# Shaping a minibinder against a YiiD C-terminal domain-containing protein

The target is a YiiD C-terminal domain-containing protein from Xanthomonadales.

Target sequence: MLRSMPPVTAMALRVEGLEADCLRLSAPLSANLNDKGCAFGGSLSGLMTLACWSLCVVELDLRGQRPDVYVQDSSVRYLAPLFDDLVAEATLMDDTDWDAMAAALATRGRARARLQAVIRLPDGRPAATLEGRFVAIAANAARPDTA

Starting binder: HHHHLSASEEEAHEQLRRDVRRMKSLHAAFPSLSSSRFVGSSAIAAFAAAAASLDDDDDDDDDEEARAARELLRLIRRLLRYLQRNYFGVYRDD

The two are predicted to dock like this:
Amino acid sequence: MLRSMPPVTAMALRVEGLEADCLRLSAPLSANLNDKGCAFGGSLSGLMTLACWSLCVVELDLRGQRPDVYVQDSSVRYLAPLFDDLVAEATLMDDTDWDAMAAALATRGRARARLQAVIRLPDGRPAATLEGRFVAIAANAARPDTA
Amino acid sequence: HHHHLSASEEEAHEQLRRDVRRMKSLHAAFPSLSSSRFVGSSAIAAFAAAAASLDDDDDDDDDEEARAARELLRLIRRLLRYLQRNYFGVYRDD
Repeated sequence: MLRSMPPVTAMALRVEGLEADCLRLSAPLSANLNDKGCAFGGSLSGLMTLACWSLCVVELDLRGQRPDVYVQDSSVRYLAPLFDDLVAEATLMDDTDWDAMAAALATRGRARARLQAVIRLPDGRPAATLEGRFVAIAANAARPDTA
Repeated sequence: HHHHLSASEEEAHEQLRRDVRRMKSLHAAFPSLSSSRFVGSSAIAAFAAAAASLDDDDDDDDDEEARAARELLRLIRRLLRYLQRNYFGVYRDD
């Protein structure tokens, strides 16, 4: 069952890795330009959101949970123009952990977490940042097999 | 839980878990292959160079690093395919 997400496909994103509970996704600048020759703001926020969302999906799957994951809200700051490829780094914020989220899903059918992401300039300074609240909901109520 | 997953869906999730655990293990065992060393830039080209350049190595640890880089690139590509197939869009396998 394939789903099409045309804005995601147009970004030409890649995975850079998943280590130390940090997921890195990238997208080439050439596919994500604005009219000023730097990274398009929608691509910056979209990549950061996707990195956070993907981290939730993967880390919960590692713990036997396969929830539906939604963005409840997010806040994005655009701090500097980026004239290079987009690399988003996503992590869980320090007010919970993946084991606690998985336990909440198993016992209550839902869990919430705050995640953060950053896209940096080549010199390490932030070009854009995201903080968001994500909700994981046990998929059993959403997808009956007998439609 | 809700529905029976098909055998192929369950296999896909098991493969994801194996791949991610292996990826994390390789990053921990070879700090030079940590993507965090490439602040603000892509690490994939550096991993590819490490994977291809065995004759630049001067000991057995460097040979192991090259093999680890090749495996890591394969695992990264597989994780991308998993995300594309299940969440991002139309799956395209070359």

All the structures and binding effects we discuss are computed by a model, not measured in a laboratory.

## 1. S41W and F88D

We begin with S41W and F88D, and this mutant is predicted to bind far worse than the starting design, our template. Ser41 only grazes the target, but Phe88, in a binder loop, rests against the target's Val8, Leu13, Leu50 and Trp53. The mutant has no reliable pose. Putting a charge on that oily patch is probably costly, though the bulky tryptophan may contribute.

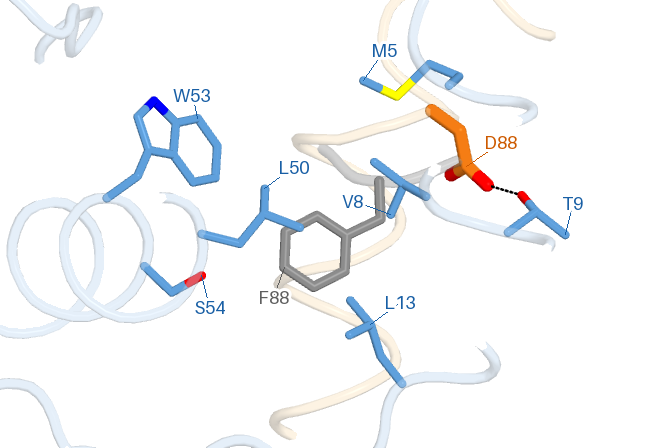
F88D near the target's Val8, Leu13, Leu50 and Trp53, with the old side chain gray, the new one orange and target residues blue. These views use one predicted model apiece and draw its polar contacts as dashes; the text goes by what most predictions agree on, which may be fewer bonds.

## 2. K24I and L80Q

With K24I and L80Q, predicted affinity decreases. Lys24, on the binder's first helix, touches the target's Leu18 and forms salt bridges with Asp21 and Glu59; isoleucine keeps none of this. On the third helix, Gln80 preserves leucine's contacts with target Arg14 and Val15 and adds a backbone hydrogen bond, which apparently cannot make up for losses elsewhere.

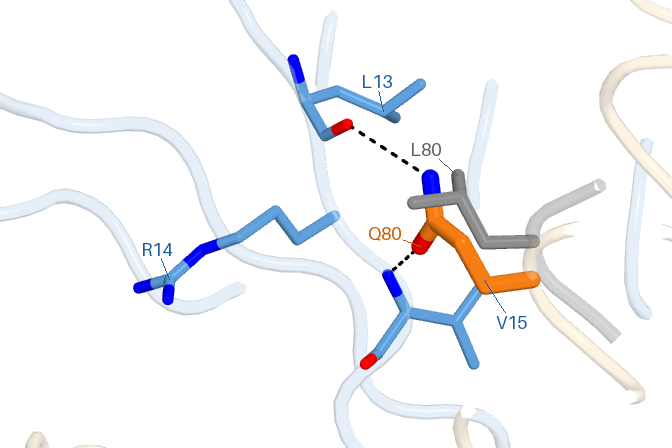
L80Q beside the target's Leu13, Arg14 and Val15.

## 3. E10D and S35T

Pair E10D with S35T, and the binder is predicted to bind much worse. Shortening Glu10 on the first helix goes with losing its salt bridge to target Arg66. In the loop, Ser35 hydrogen-bonds to the target's Glu19 and Arg24, whereas threonine holds only Arg24. The binder's Ser42 also releases target Glu16, so the whole loop may have shifted.

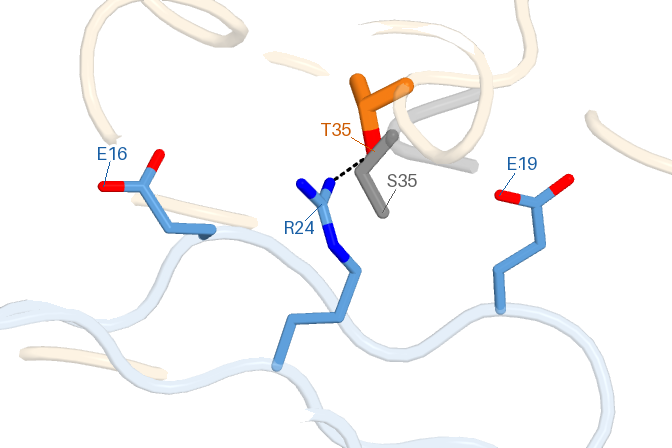
S35T with the target's Glu16, Glu19 and Arg24.

## 4. R21D

The single replacement R21D sharply decreases predicted affinity. Arg21 reaches from the binder's first helix to hydrogen-bond with the backbone of target Leu62, and with aspartate the model cannot settle on a pose. Aspartate is short and cannot donate that bond. Its negative charge probably also suits this acidic stretch of target poorly.

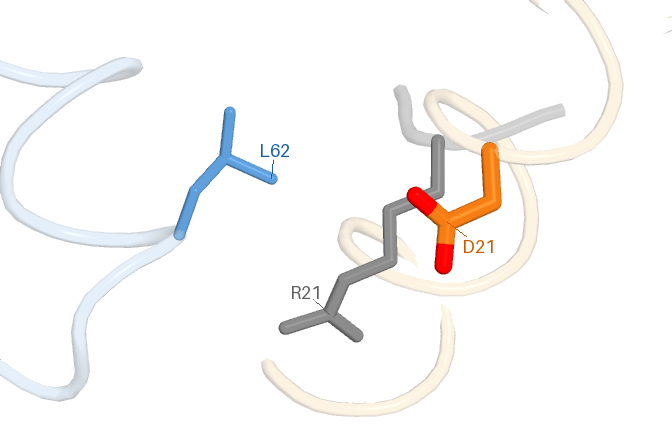
R21D next to the target's Leu62.

## 5. I76Y and L79Y

Next come I76Y and L79Y, a mutant predicted to bind far worse. Both original residues sit on the binder's third helix against target Val15, with Ile76 also covering Glu16 and Gly17. No dependable pose remains. The rings may be too large to fit against this strand, but we cannot separate their effects.

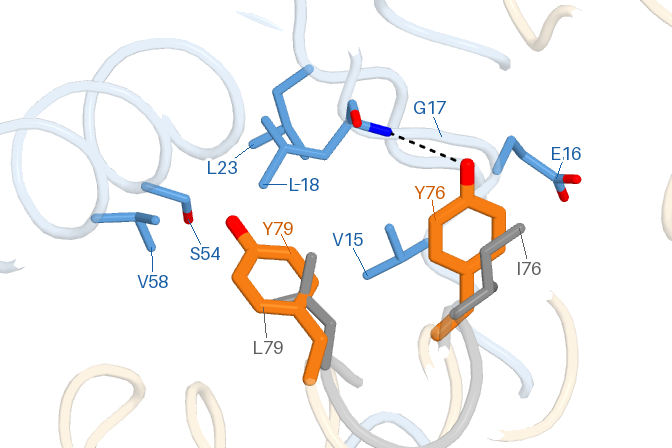
I76Y and L79Y near the target's Val15, Glu16, Gly17 and Leu18.

## 6. F47L and Y87L

When we introduce F47L and Y87L, predicted affinity increases. Phe47, on the second helix, hardly meets the target, and leucine there makes no lasting contact. On the third helix, Leu87 gives up tyrosine's backbone hydrogen bond to target Arg3, keeps Trp53 and Val57, and adds Ser54. A smaller nonpolar side chain may sit more snugly on this target helix, although either replacement could be responsible. Both enter the template.

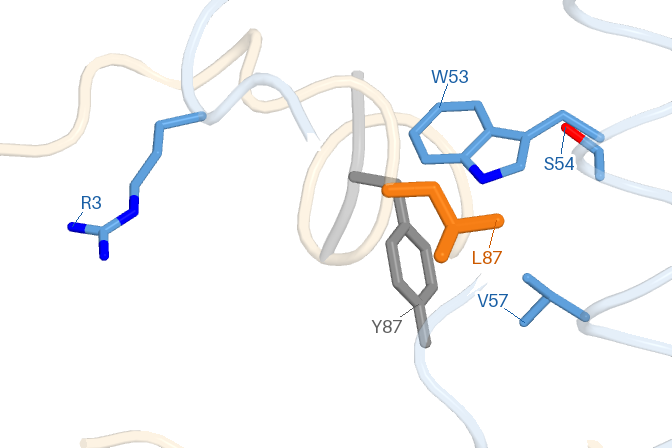
Y87L among the target's Arg3, Trp53, Ser54 and Val57.

## 7. S35V

S35V leaves predicted affinity essentially unchanged. In the template, Ser35 touches target Glu16 and bonds to Glu19 through both side chain and backbone. Valine keeps the backbone bond and leans on target Arg24 instead. The hydroxyl therefore looks dispensable, perhaps because new packing compensates. The template keeps serine.

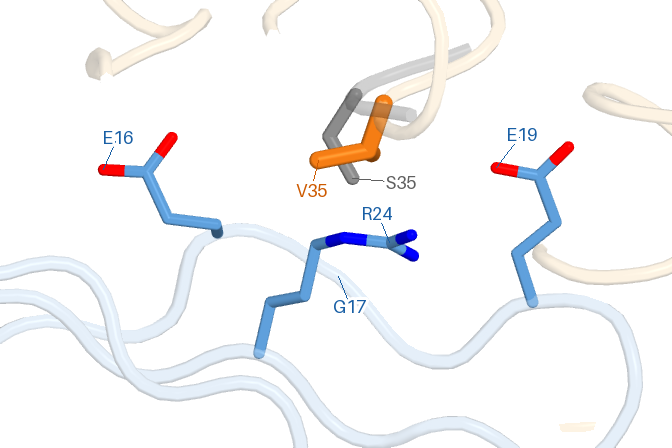
S35V beside the target's Glu16, Gly17, Glu19 and Arg24.

## 8. K24M and S42K

The mutant carrying K24M and S42K is predicted to bind much worse. In the template, Lys24 pairs with target Glu59, and the loop residue Ser42 hydrogen-bonds to target Glu16. Methionine has no charge to offer, and lysine may be too long to stand in for serine. With no trustworthy pose, we cannot tell which matters more.

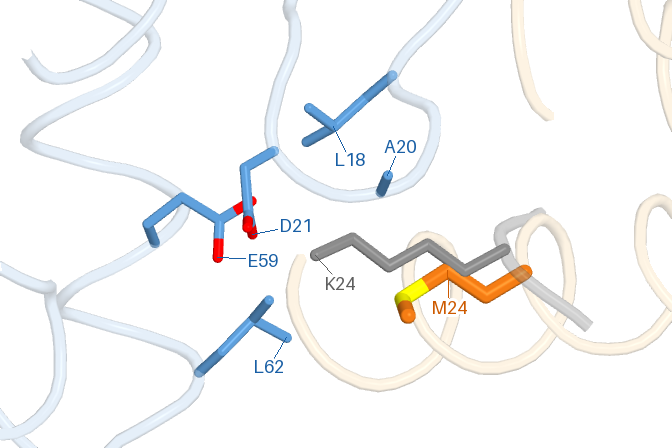
K24M, laid onto the template's pose, near the target's Leu18, Asp21 and Glu59.

## 9. M23F and S35E

Predicted affinity drops steeply with M23F and S35E. Met23, on the first helix, lies across the target's Gly17 and Leu18; the stiffer phenylalanine reaches only Gly17. Glu35 loses all of serine's steady contacts, plausibly because the target's Glu16 and Glu19 repel it. Both replacements may share the blame.

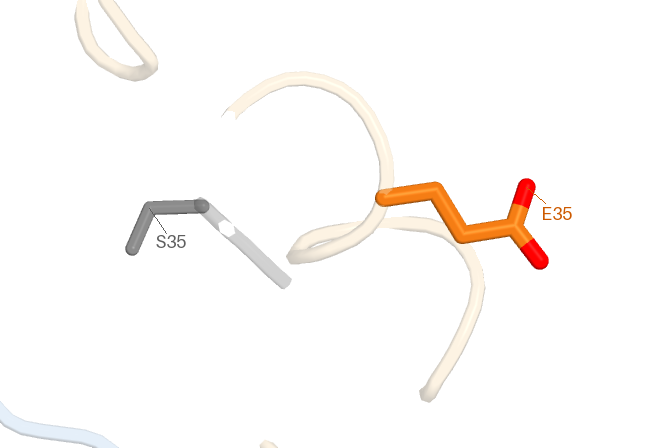
S35E, with the old binder laid onto the new pose and no target residue close enough to draw.

## 10. S42R and F88Y

What about S42R with F88Y? This mutant is predicted to bind worse. Arg42 loses serine's bond to target Glu16 and merely brushes Pro122, while the binder's Ala43 loses its backbone bond to Glu16 too. Tyr88 keeps the target's Val8 and Leu13 but lets go of Leu50 and Trp53. As with aspartate earlier, a polar group may be unwelcome on that patch.

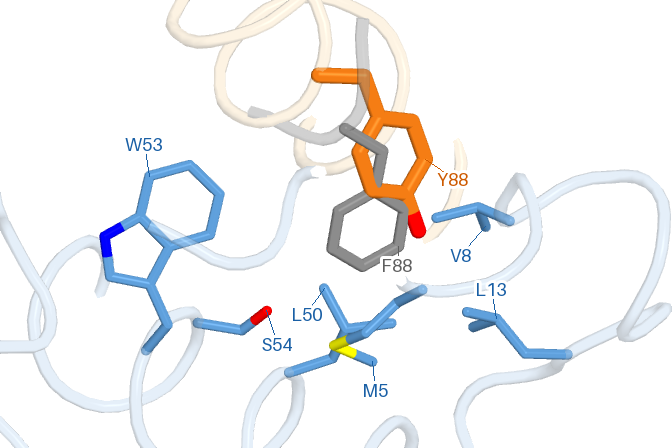
F88Y facing the target's Val8, Leu13, Leu50 and Trp53.

## 11. K24Y and I44Y

K24Y together with I44Y decreases predicted affinity. Tyr24 looks well accommodated, touching the target's Leu18 and Glu19 and hydrogen-bonding to Asp21 and Glu59, but it cannot form a salt bridge. On the second helix, Tyr44 makes a backbone bond to target Glu16 but loses isoleucine's packing on Arg14 and Glu16. The new hydrogen bonds seem a poor trade for charge and fit.

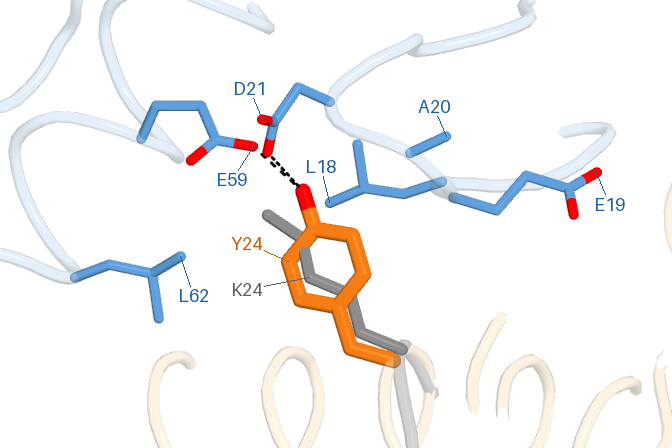
K24Y near the target's Leu18, Glu19, Asp21 and Glu59.

## 12. H4F

With H4F, the binder is predicted to bind about as well as before. Neither histidine nor phenylalanine, in the binder's N-terminal loop, holds a steady contact with the target. A nonpolar ring presumably gains little without a surface to cover, and the template stays as it is.

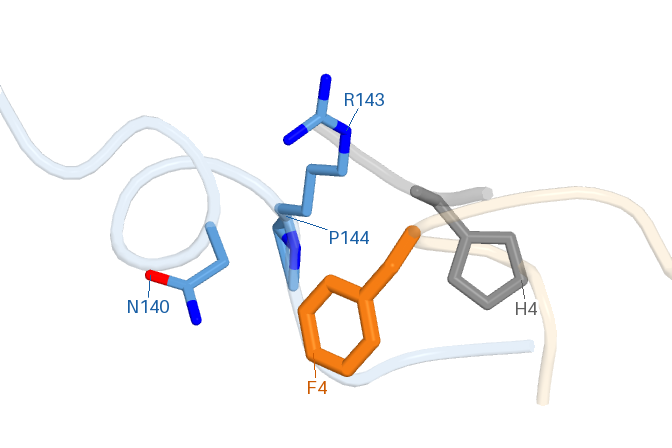
H4F near the target's Asn140, Arg143 and Pro144.

## 13. E10D

Now we see E10D alone, and predicted affinity holds steady. This time the shorter acid keeps the salt bridge to target Arg66. That points toward S35T, or the combination, as the trouble in the third mutant, though the template has changed since then. Glu10 stays.

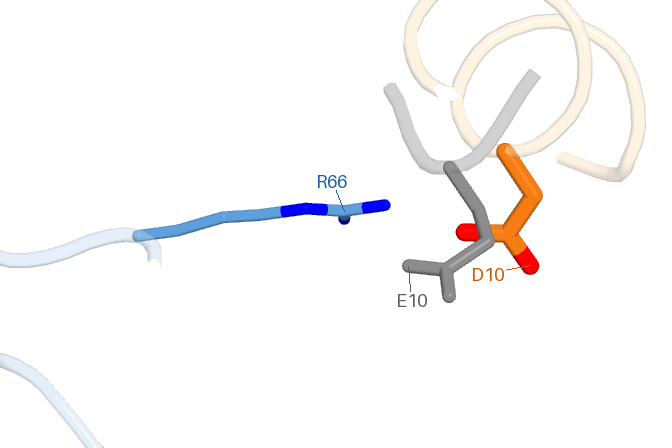
E10D beside the target's Arg66.

## 14. S35L

The S35L mutant is predicted to bind better. Leucine gives up serine's side-chain bond to target Glu19 but keeps the backbone bond and adds another to Arg24. It also spreads over the target's Glu16, Gly17 and Arg24. Since valine only matched serine, leucine's longer nonpolar reach is a likely reason. Leu35 joins the template.

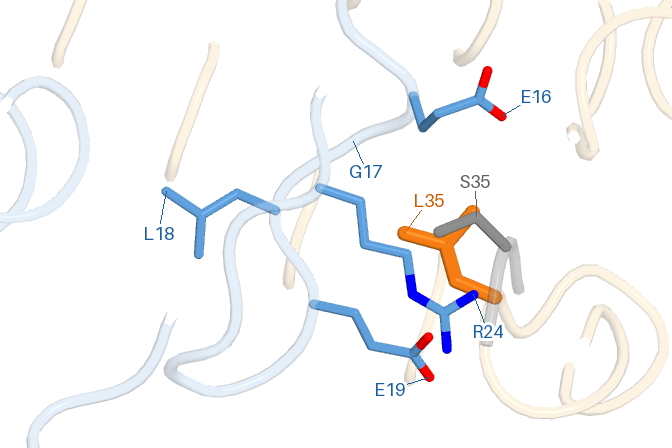
S35L against the target's Glu16, Gly17, Glu19 and Arg24.

## 15. S36T and I44K

Adding S36T and I44K decreases predicted affinity. Binder position 36 stays at the fringe of the interface with either residue. Lys44 touches target Glu16 and bonds to the backbone of Val15, but it brings a positive charge close to Arg14, where isoleucine used to pack. Repulsion may be the cost, and the binder's Leu35 and Ser42 also lose hold of Glu16.

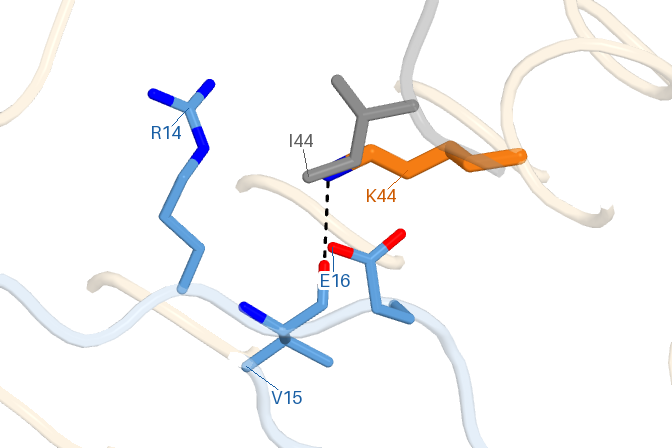
I44K beside the target's Arg14, Val15 and Glu16.

## 16. L5R and S8E

L5R and S8E make no appreciable difference to predicted affinity. Leu5, in the binder's N-terminal loop, rests on target Arg66, and arginine loses that contact. Position 8, on the first helix, has no steady partner before or after. This edge of the interface seems to contribute little, and neither replacement is kept.

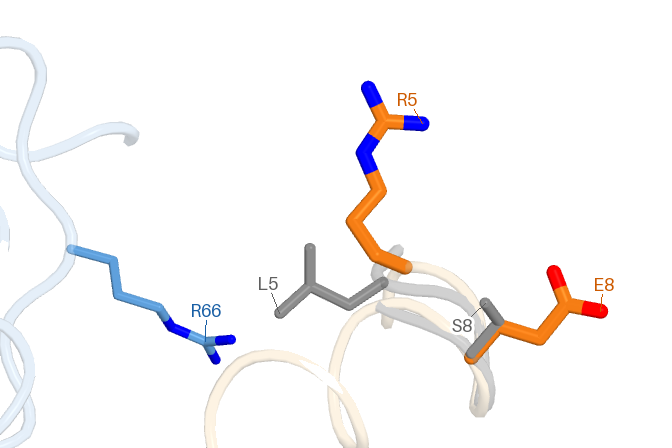
L5R and S8E near the target's Arg66.

## What this target wants

The best design carries F47L, Y87L and S35L, and is predicted to bind far better than the starting binder.

Final binder: HHHHLSASEEEAHEQLRRDVRRMKSLHAAFPSLSLSRFVGSSAIAALAAAAASLDDDDDDDDDEEARAARELLRLIRRLLRYLQRNLFGVYRDD

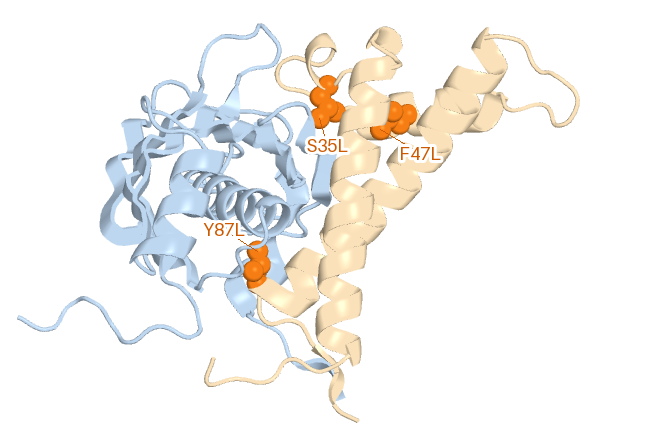
The final complex, with the target pale blue, the binder pale orange and the side chains that differ from the start as orange spheres.

The predictions favor nonpolar side chains of fitting size. Binder Phe88 covers the target's Val8, Leu13, Leu50 and Trp53, with Leu87 alongside on Trp53, Ser54 and Val57. Along the target strand from Arg14 to Glu19, they favor leucine at binder position 35, aliphatic residues at 44, 76, 79 and 80, flexible Met23, and small Ser42 bonding to Glu16.

Toward the target's acidic residues, they favor long, positive side chains. Binder Lys24 pairs with Asp21 and Glu59, Arg21 reaches the backbone of Leu62, and Arg17, never varied, pairs with Asp61. Binder positions 4, 5, 8 and 10 appear more forgiving.

The predictions argue against acids at binder positions 21, 35 and 88, a positive charge beside target Arg14, removing the charge of Lys24, and bulky rings along the strand. Most of these warnings come from paired replacements, so R21D is the firmest.